The target is a cupin domain protein from Eubacteriales: MNLNNNDIIKVANIDNIDEGKEIIAMNKKFKTICFVFDVGKGLPNHTHNGYASVLVYDGSVSLEFVNGEKYELNKGDFMPFDARIEHNVIARSKSKVLVTISESLAE

The starting binder is a nanobody (VHH): QVQLVESGGGLVQAGGSLRLSCAASGFTFSLYNMWWYRQAPGKEREWVAAIIPRDGTTWYADSVKGRFTISRDNAKNTVYLQMNSLKPEDTAVYYCNVAGLSEDYDIEEYWGQGTQVTVSA

Backbone model:
């Protein structure tokens, strides 16, 4: 197996991530990012040309899609979804979340 | 070219009221959360209020709850902050704020120039 310089293959302890954003996994197939959001913050509306998931490590968020669908997620909740549908993530309380995005889909 | 332009600040006596406006352009306003922050001289910028786009949920810092109301008018691309029962400690420059997301999942915050609010005893 050939690793490239951009891959992240190491143990991450989510408890030690206190603010902002940290990429905790990155490779040819997916990226996982830990975000710490104050209430009312989050990921603004966007798309990703692939699939994604949100894991709520601490706190609570809503995942809202442009078609009006809305999911309330609490600590321990895991939500996989098609990130090609425009969406946002909104912290309903101070929250720590893991966002995984797949590699971009071909053509 | 996200632009945010605050207005409505001024000098007011304690107990008075002001209404701030923030005119926004360069993005699809109706899809984005909007925030108000303030910064008093010699202090760090602090969050005041937030409003989300779809269900209109609002949040307030404890120091302003019950006195300030955030609202938005999507037809005018404008967010408002109604400030009632003003106190000298509300004296600050008030900023509106919006965030976007880069392709690398970096959150990009945009700020207006600010509007000064001065509350005299």
């Amino acid at each position: 197996m050939n690793l490239n310089n951009n891959d992240i293959i190491k143990v991450a302890n989510i408890d030690n991530i206190d603010e902002g954003k940290e990429i905790i996994a990155m490779n040819k197939k997916f990226k996982t990012i830990c975000f710490v959001f104050d209430v009312g913050k989050g990921l603004p509306n966007h798309t990703h040309n692939g699939y994604a998931s949100v894991l709520v490590y601490d706190g609570s968020v809503s995942l809202e899609f442009v078609n009006g669908e809305k999911y309330e997620l609490n600590k321990g909740d895991f939500m996989p979804f098609d990130a090609r549908i425009e969406h946002n993530v909104i912290a309903r309380s101070k929250s720590k979340v893991l966002v995984t995005i797949s590699e971009s889909l071909a053509e | 070219q996200v632009q945010l332009v605050e207005s409505g600040g001024g000098l007011v006596q304690a107990g008075g009221s002001l209404r701030l406006s923030c005119a926004a352009s360069g993005f699809t306003f109706s899809l984005y959360n909007m925030w108000w922050y303030r910064q008093a001289p010699g202090k760090e910028r602090e969050w005041v209020a937030a409003i989300i786009p779809r269900d209109g949920t609002t949040w307030y810092a404890d120091s302003v709850k019950g006195r300030f109301t955030i609202s938005r008018d999507n037809a005018k691309n404008t967010v408002y902050l109604q400030m009632n029962s003003l106190k000298p400690e509300d004296t600050a420059v008030y900023y509106c704020n919006v965030a976007g997301l880069s392709e690398d999942y970096d959150i990009e915050e945009y700020w207006g120039q600010g509007t000064q609010v001065t509350v005299s005893a």

The site spans several target strands and loops. At the start, the binder's CDR3 covers a largely hydrophobic patch of target Ile33, Phe35, Leu43, Pro44, His46 and Ile101, and reaches target Lys21. CDR1 and the nearby framework meet target Gly40, Lys41, Pro44 and Asn45, while CDR2 faces target Lys70, Ile90 and Arg92.

All structures and changes in binding described here are computed predictions, not measurements. Numbering is sequential along each chain and follows no antibody scheme. Mutations are always in the binder, and each variant is compared with the parent sequence, the best design up to that point.

## Variant 1

Problem: What happens when Leu31Ile in CDR1, Arg54Tyr in CDR2 and Leu101Ile in CDR3 are combined?

Solution: The set is predicted to be harmless but no real gain, so the parent sequence stays. Arg54 only grazes the target, whereas Tyr54 hydrogen-bonds to target Asn45 and rests against Glu64 and Val66. Both isoleucines behave much like the leucines they replace. Elsewhere, binder Tyr32 leaves target Pro44, and binder Trp59 trades target Val39 for Ile90. Gains and losses may cancel.

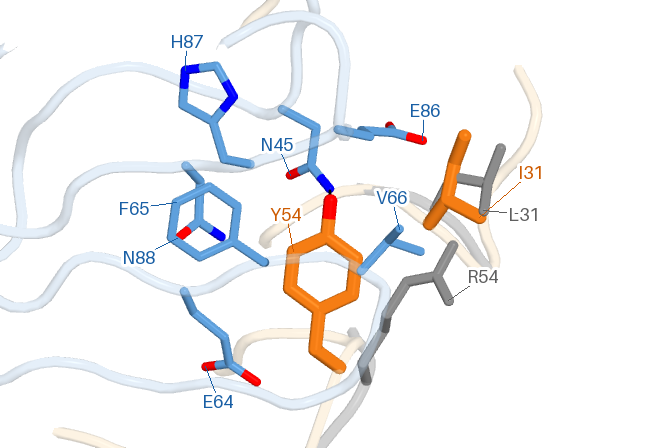
Arg54Tyr and Leu31Ile near target Asn45, Glu64 and Val66, with the old binder laid onto the new pose, old side chains gray, new ones orange and target residues blue. These views use one predicted model apiece and draw its polar contacts as dashes; a bond that most other predictions lack is treated as absent in the text.

## Variant 2

Problem: How does the binder fare with Arg54Tyr and Asp55Tyr in CDR2, plus Gly100Phe in CDR3?

Solution: These mutations are predicted to be helpful, and all are carried forward. Tyr54 lies against target Val66 and Glu86, hydrogen-bonding to the latter. Position 55 gives up salt bridges with target Lys70 and Arg92 for hydrogen bonds to the backbone of Val66 and Gly68. Phe100, like the glycine before it, only brushes target Pro44. Tyrosine's mix of ring surface and hydrogen bonding plausibly suits the target's Val66 loop, though no mutation can be credited alone.

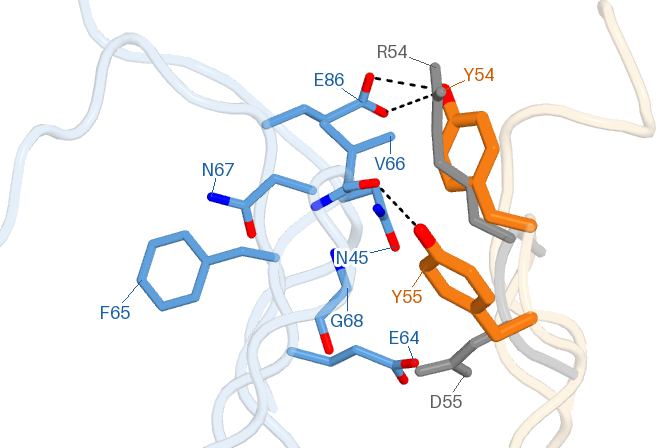
Arg54Tyr and Asp55Tyr near target Val66, Gly68 and Glu86, with the old binder laid onto the new pose.

## Variant 3

Problem: Phe100Tyr adds a hydroxyl to a CDR3 ring. What follows?

Solution: It is predicted to be very harmful, and Phe100 stays. Either ring makes only glancing contact with target Pro44, so the contacts do not explain the loss.

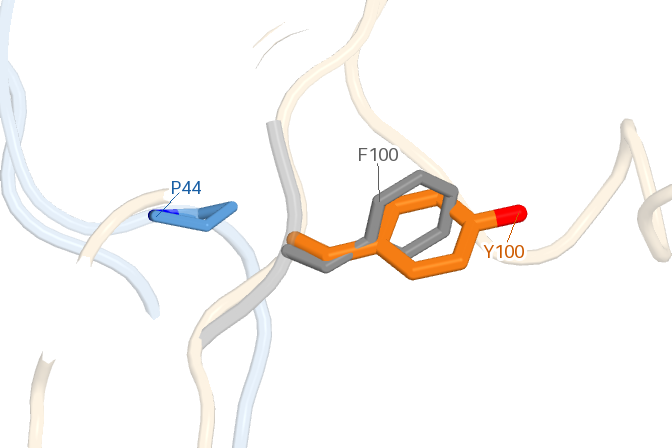
Phe100Tyr beside target Pro44.

## Variant 4

Problem: What is the effect of Leu31Arg in CDR1 together with Leu101Gln in CDR3?

Solution: The pair is predicted to be strongly harmful and is dropped. The variant has no reliable bound structure, leaving only the old contacts as a guide. Binder Leu31 scarcely meets the target, but Leu101 sits against target Pro44 and His46. A polar amide may suit those rings poorly, although the arginine could also be responsible.

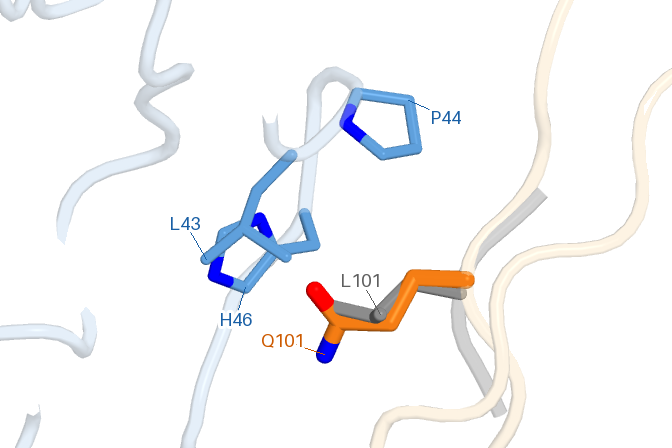
Leu101Gln near target Leu43, Pro44 and His46.

## Variant 5

Problem: Asn33Leu in CDR1 accompanies Tyr105Ser and Ile107Trp in CDR3. How does this compare with the parent sequence?

Solution: It is predicted to be very harmful, and nothing is kept. The binder can no longer be placed with confidence. In the parent sequence, Tyr105 nestles among target Ile33, Phe35, Leu43 and Ile101 and hydrogen-bonds to His46. Serine is too short to fill that space, a likely cost. Tryptophan may also crowd target Phe37 and Leu43, where binder Ile107 rests, while Asn33Leu removes a polar group near target Asn45 and Asn88.

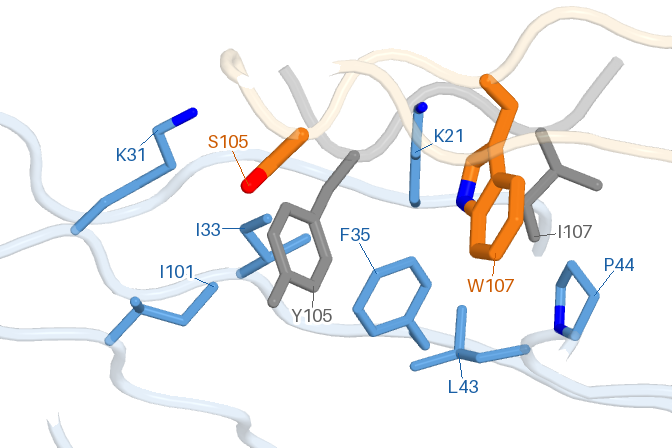
Tyr105Ser and Ile107Trp near target Ile33, Phe35, Leu43 and Ile101.

## Variant 6

Problem: What does Pro53Leu do in CDR2?

Solution: This mutation is predicted to be highly harmful, so proline remains. Pro53 rests on target Asn45, whereas leucine finds no stable contact, and neighbouring Tyr54 loses its hydrogen bond to target Glu86. Added packing by binder Tyr55 and Glu109 does not compensate. Proline's rigid backbone may hold CDR2 in a shape that fits.

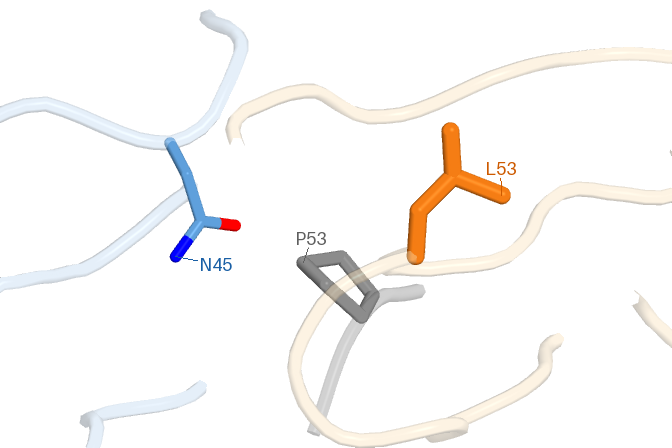
Pro53Leu beside target Asn45.

## Variant 7

Problem: Glu109Lys reverses a charge in CDR3. What is the outcome?

Solution: The reversal is predicted to be very harmful and is discarded. Binder Glu109 forms a salt bridge with target Lys41, and with lysine in its place no dependable complex emerges. The likely reason is that attraction gives way to repulsion between positive charges.

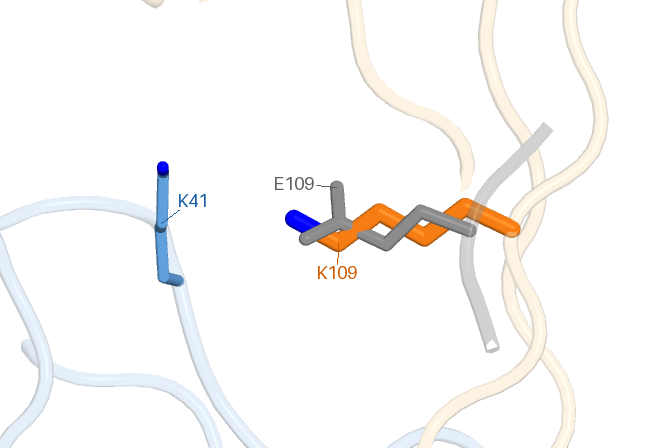
Glu109Lys beside target Lys41.

## Variant 8

Problem: What comes of pairing Thr57Ser in CDR2 with Leu101Tyr in CDR3?

Solution: Together they are predicted to be strongly harmful, and the parent sequence stands. The variant's placement is uncertain. Serine retains a hydroxyl that could preserve Thr57's hydrogen bond to target Glu64, while tyrosine needs more room than Leu101 against target Pro44 and His46. Crowding is therefore the likelier cause, but it is not tested separately.

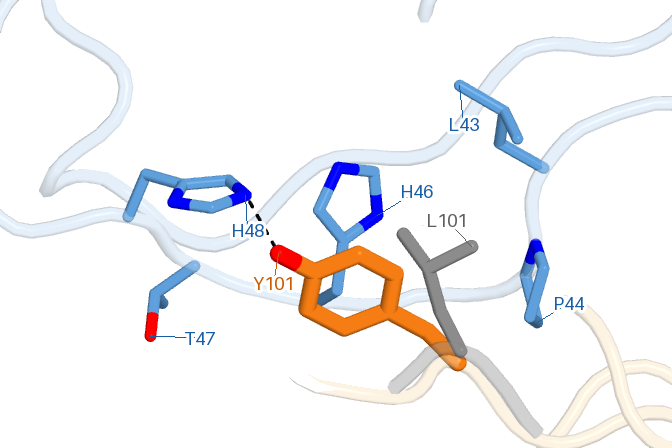
Leu101Tyr near target Leu43, Pro44, His46 and His48.

## Variant 9

Problem: How does Leu101Ile in CDR3 fare on its own?

Solution: It is predicted to be helpful and joins the parent sequence. In this background Leu101 contacts target Pro44 and His46, and isoleucine keeps both while also reaching Leu43. Moving the branch point seems to improve the hydrophobic fit without adding bulk. Variant 1 includes the same mutation with no net gain, so its value may depend on the surrounding residues.

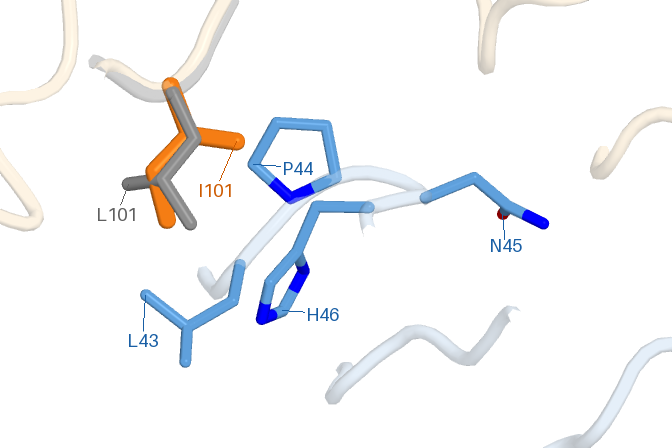
Leu101Ile near target Leu43, Pro44 and His46.

## Variant 10

Problem: Tyr32Glu puts an acid in CDR1, and Ile52Gly removes a side chain from CDR2. What results?

Solution: The pair is predicted to be helpful, and both are kept. Tyr32 has no consistent target contact, and Glu32 just grazes target Asn45. Gly52 gives up isoleucine's packing against target Asn88 and Ile90.

The gains appear nearby: the backbone of binder Leu31 hydrogen-bonds to target Asn45, and binder Asn33 bonds to that residue's backbone and settles against Asn88. Less bulk may let the loops reseat, outweighing Tyr54's lost hydrogen bond to target Glu86 and Ile107's lost contact with target Leu43. Each mutation's share is unknown.

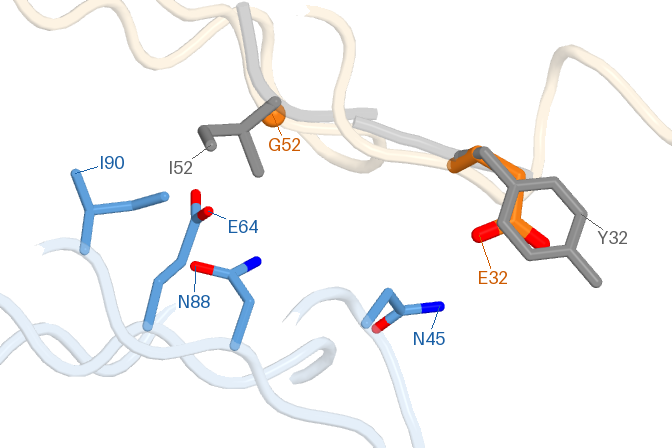
Ile52Gly and Tyr32Glu near target Asn45, Glu64, Asn88 and Ile90.

## Variant 11

Problem: What happens with small hydroxyl residues in CDR2 and CDR3, as in Tyr54Ser with Ile101Thr?

Solution: This variant is predicted to be very harmful and is set aside. Binder Tyr54 now lies among target Asn45, Glu64, Phe65, Val66 and Glu86, hydrogen-bonding to Asn45 and the backbone of Glu86 and His87. Serine hardly reaches this surface. Thr101 gains a hydrogen bond to the backbone of target Pro44 but loses packing against Leu43 and Pro44. Reduced surface contact at either position could account for the result.

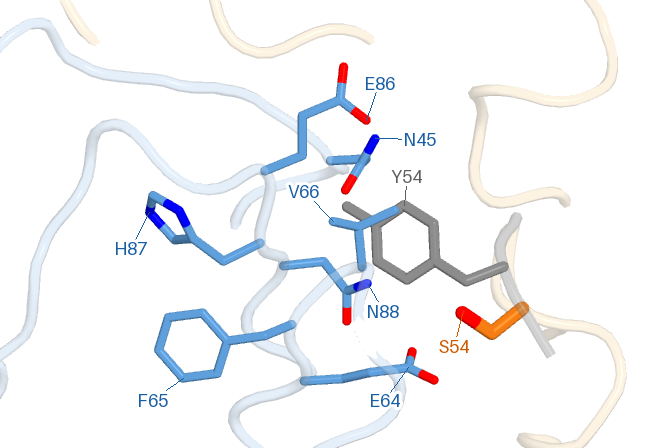
Tyr54Ser near target Asn45, Glu64, Val66 and Glu86.

## Variant 12

Problem: How do Leu31Ile and Glu32Leu in CDR1 fare alongside Glu109Lys in CDR3?

Solution: They are predicted to be highly harmful as a set, and none is retained. No trustworthy bound arrangement is found. Glu109Lys again removes the salt bridge to target Lys41 and, judging from variant 7, may be enough to cause the loss. Little can therefore be learned about the CDR1 mutations beside target Asn45.

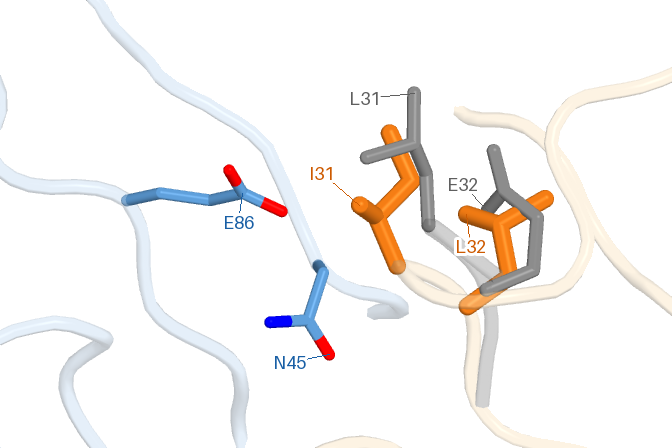
Leu31Ile and Glu32Leu near target Asn45 and Glu86.

## Variant 13

Problem: What follows from Ile101Asp and Tyr105Ile, both in CDR3?

Solution: The combination is predicted to be very harmful, leaving the parent sequence unchanged. The new contacts cannot be modelled reliably. Aspartate would bring a charge to target Leu43 and Pro44, where shedding its water is costly. Isoleucine at 105 stays hydrophobic but lacks tyrosine's broad ring and a hydroxyl to offer target His46. Either change could be to blame.

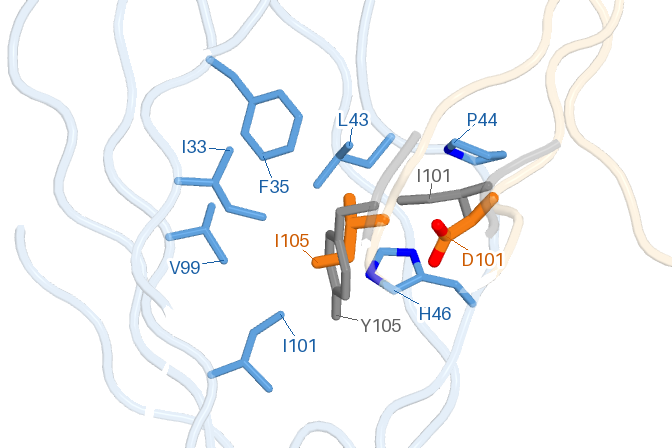
Tyr105Ile and Ile101Asp near target Ile33, Phe35, Leu43, Pro44 and His46.

## Variant 14

Problem: Phe100Trp enlarges a CDR3 ring. What is its effect?

Solution: It is predicted to be strongly harmful, so phenylalanine stays. Both side chains merely skim target Pro44, and again the contacts offer no explanation. An effect on the loop's own shape is possible but speculative.

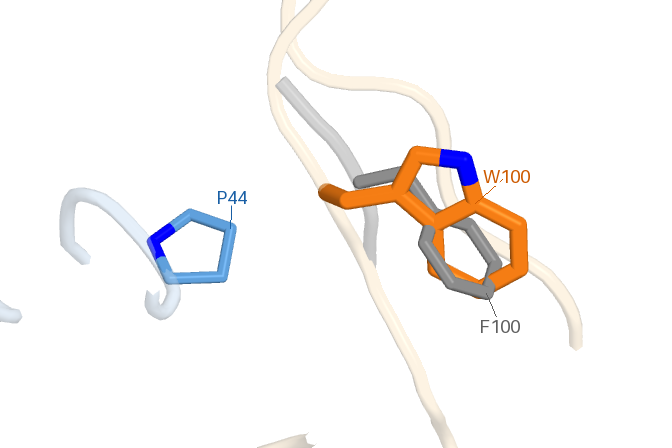
Phe100Trp beside target Pro44.

## Variant 15

Problem: How does the binder respond to Gly52Lys in CDR2 with Ala99Val in CDR3?

Solution: These mutations are predicted to be very harmful and are not adopted. The binding geometry becomes uncertain. In the parent sequence, Gly52 lightly touches target Glu64 and Ala99 rests on target Pro44. Lysine might have paired with the glutamate, but the reseated loops may leave it no room, or valine may crowd the proline.

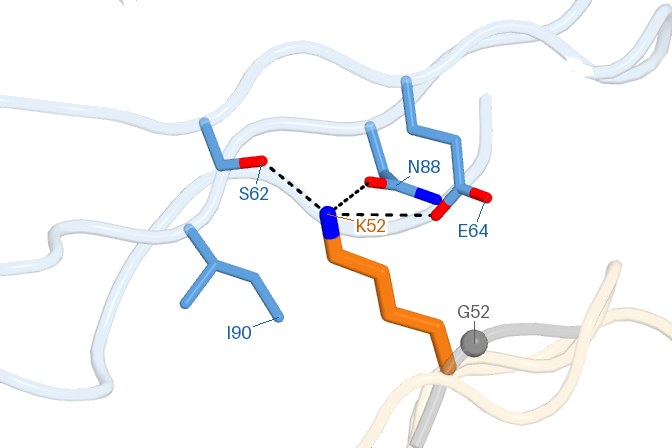
Gly52Lys near target Ser62, Glu64, Asn88 and Ile90.

## Variant 16

Problem: What does Tyr54Lys do in CDR2?

Solution: It is predicted to be harmful, and Tyr54 remains. Lysine only brushes target Val66, losing the ring's packing and the hydrogen bonds to target Asn45, Glu86 and His87. Despite the nearby glutamates, a flexible positive side chain appears to be no substitute for a well-seated tyrosine.

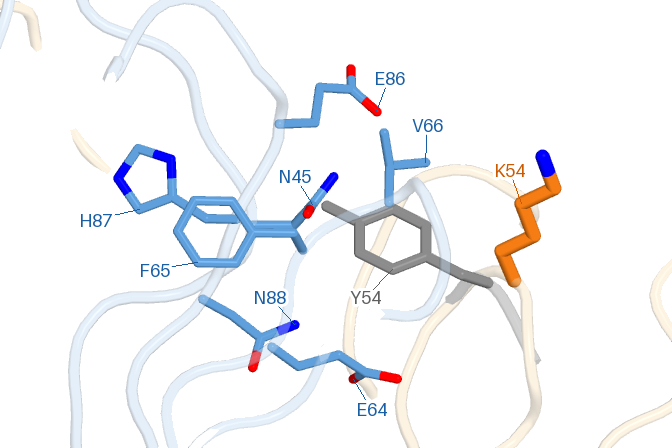
Tyr54Lys near target Asn45, Glu64, Val66, Glu86 and His87.

## The resulting design

The best design overall is variant 10: QVQLVESGGGLVQAGGSLRLSCAASGFTFSLENMWWYRQAPGKEREWVAAIGPYYGTTWYADSVKGRFTISRDNAKNTVYLQMNSLKPEDTAVYYCNVAFISEDYDIEEYWGQGTQVTVSA

It carries Tyr32Glu, Ile52Gly, Arg54Tyr, Asp55Tyr, Gly100Phe and Leu101Ile. It is predicted to bind far better than the starting nanobody, and its interface is modelled with confidence.

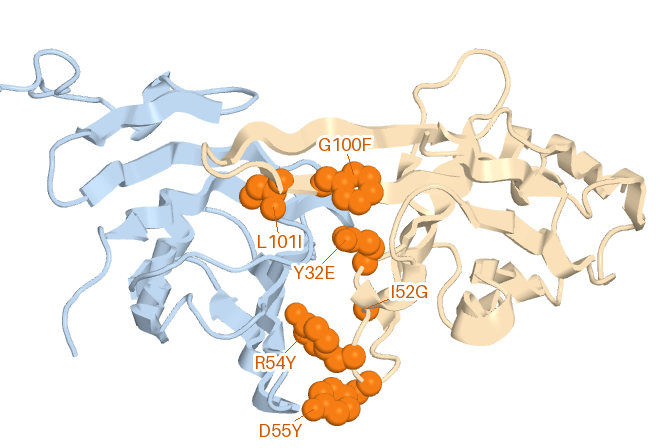
The final complex, with the target pale blue, the binder pale orange and side chains that differ from the start as orange spheres.

## What the target favors

On the hydrophobic patch around target Leu43 and His46, the predictions favor tyrosine at binder position 105 and a medium aliphatic residue, preferably isoleucine, at 101. Acidic binder residues meet the flanking lysines: Glu109 pairs with target Lys41, and Asp106, which is never varied, with target Lys21. Phenylalanine is preferred to tyrosine or tryptophan at binder position 100, for reasons the contacts do not reveal.

In CDR2, the predictions favor Pro53 followed by tyrosines at 54 and 55, which supply packing and hydrogen bonds around target Asn45, Val66 and Glu86. Binder Gly52 and Glu32 are favored as a pair, possibly because they let CDR1 engage target Asn45.

The binder changes to avoid are lysine at 109 or 54, leucine at 53 and a larger ring at 100. On the less direct evidence of combined mutations, the predictions also disfavor polar, charged or bulky residues at 101, loss of the ring at 105, and enlarging Gly52 and Ala99 together.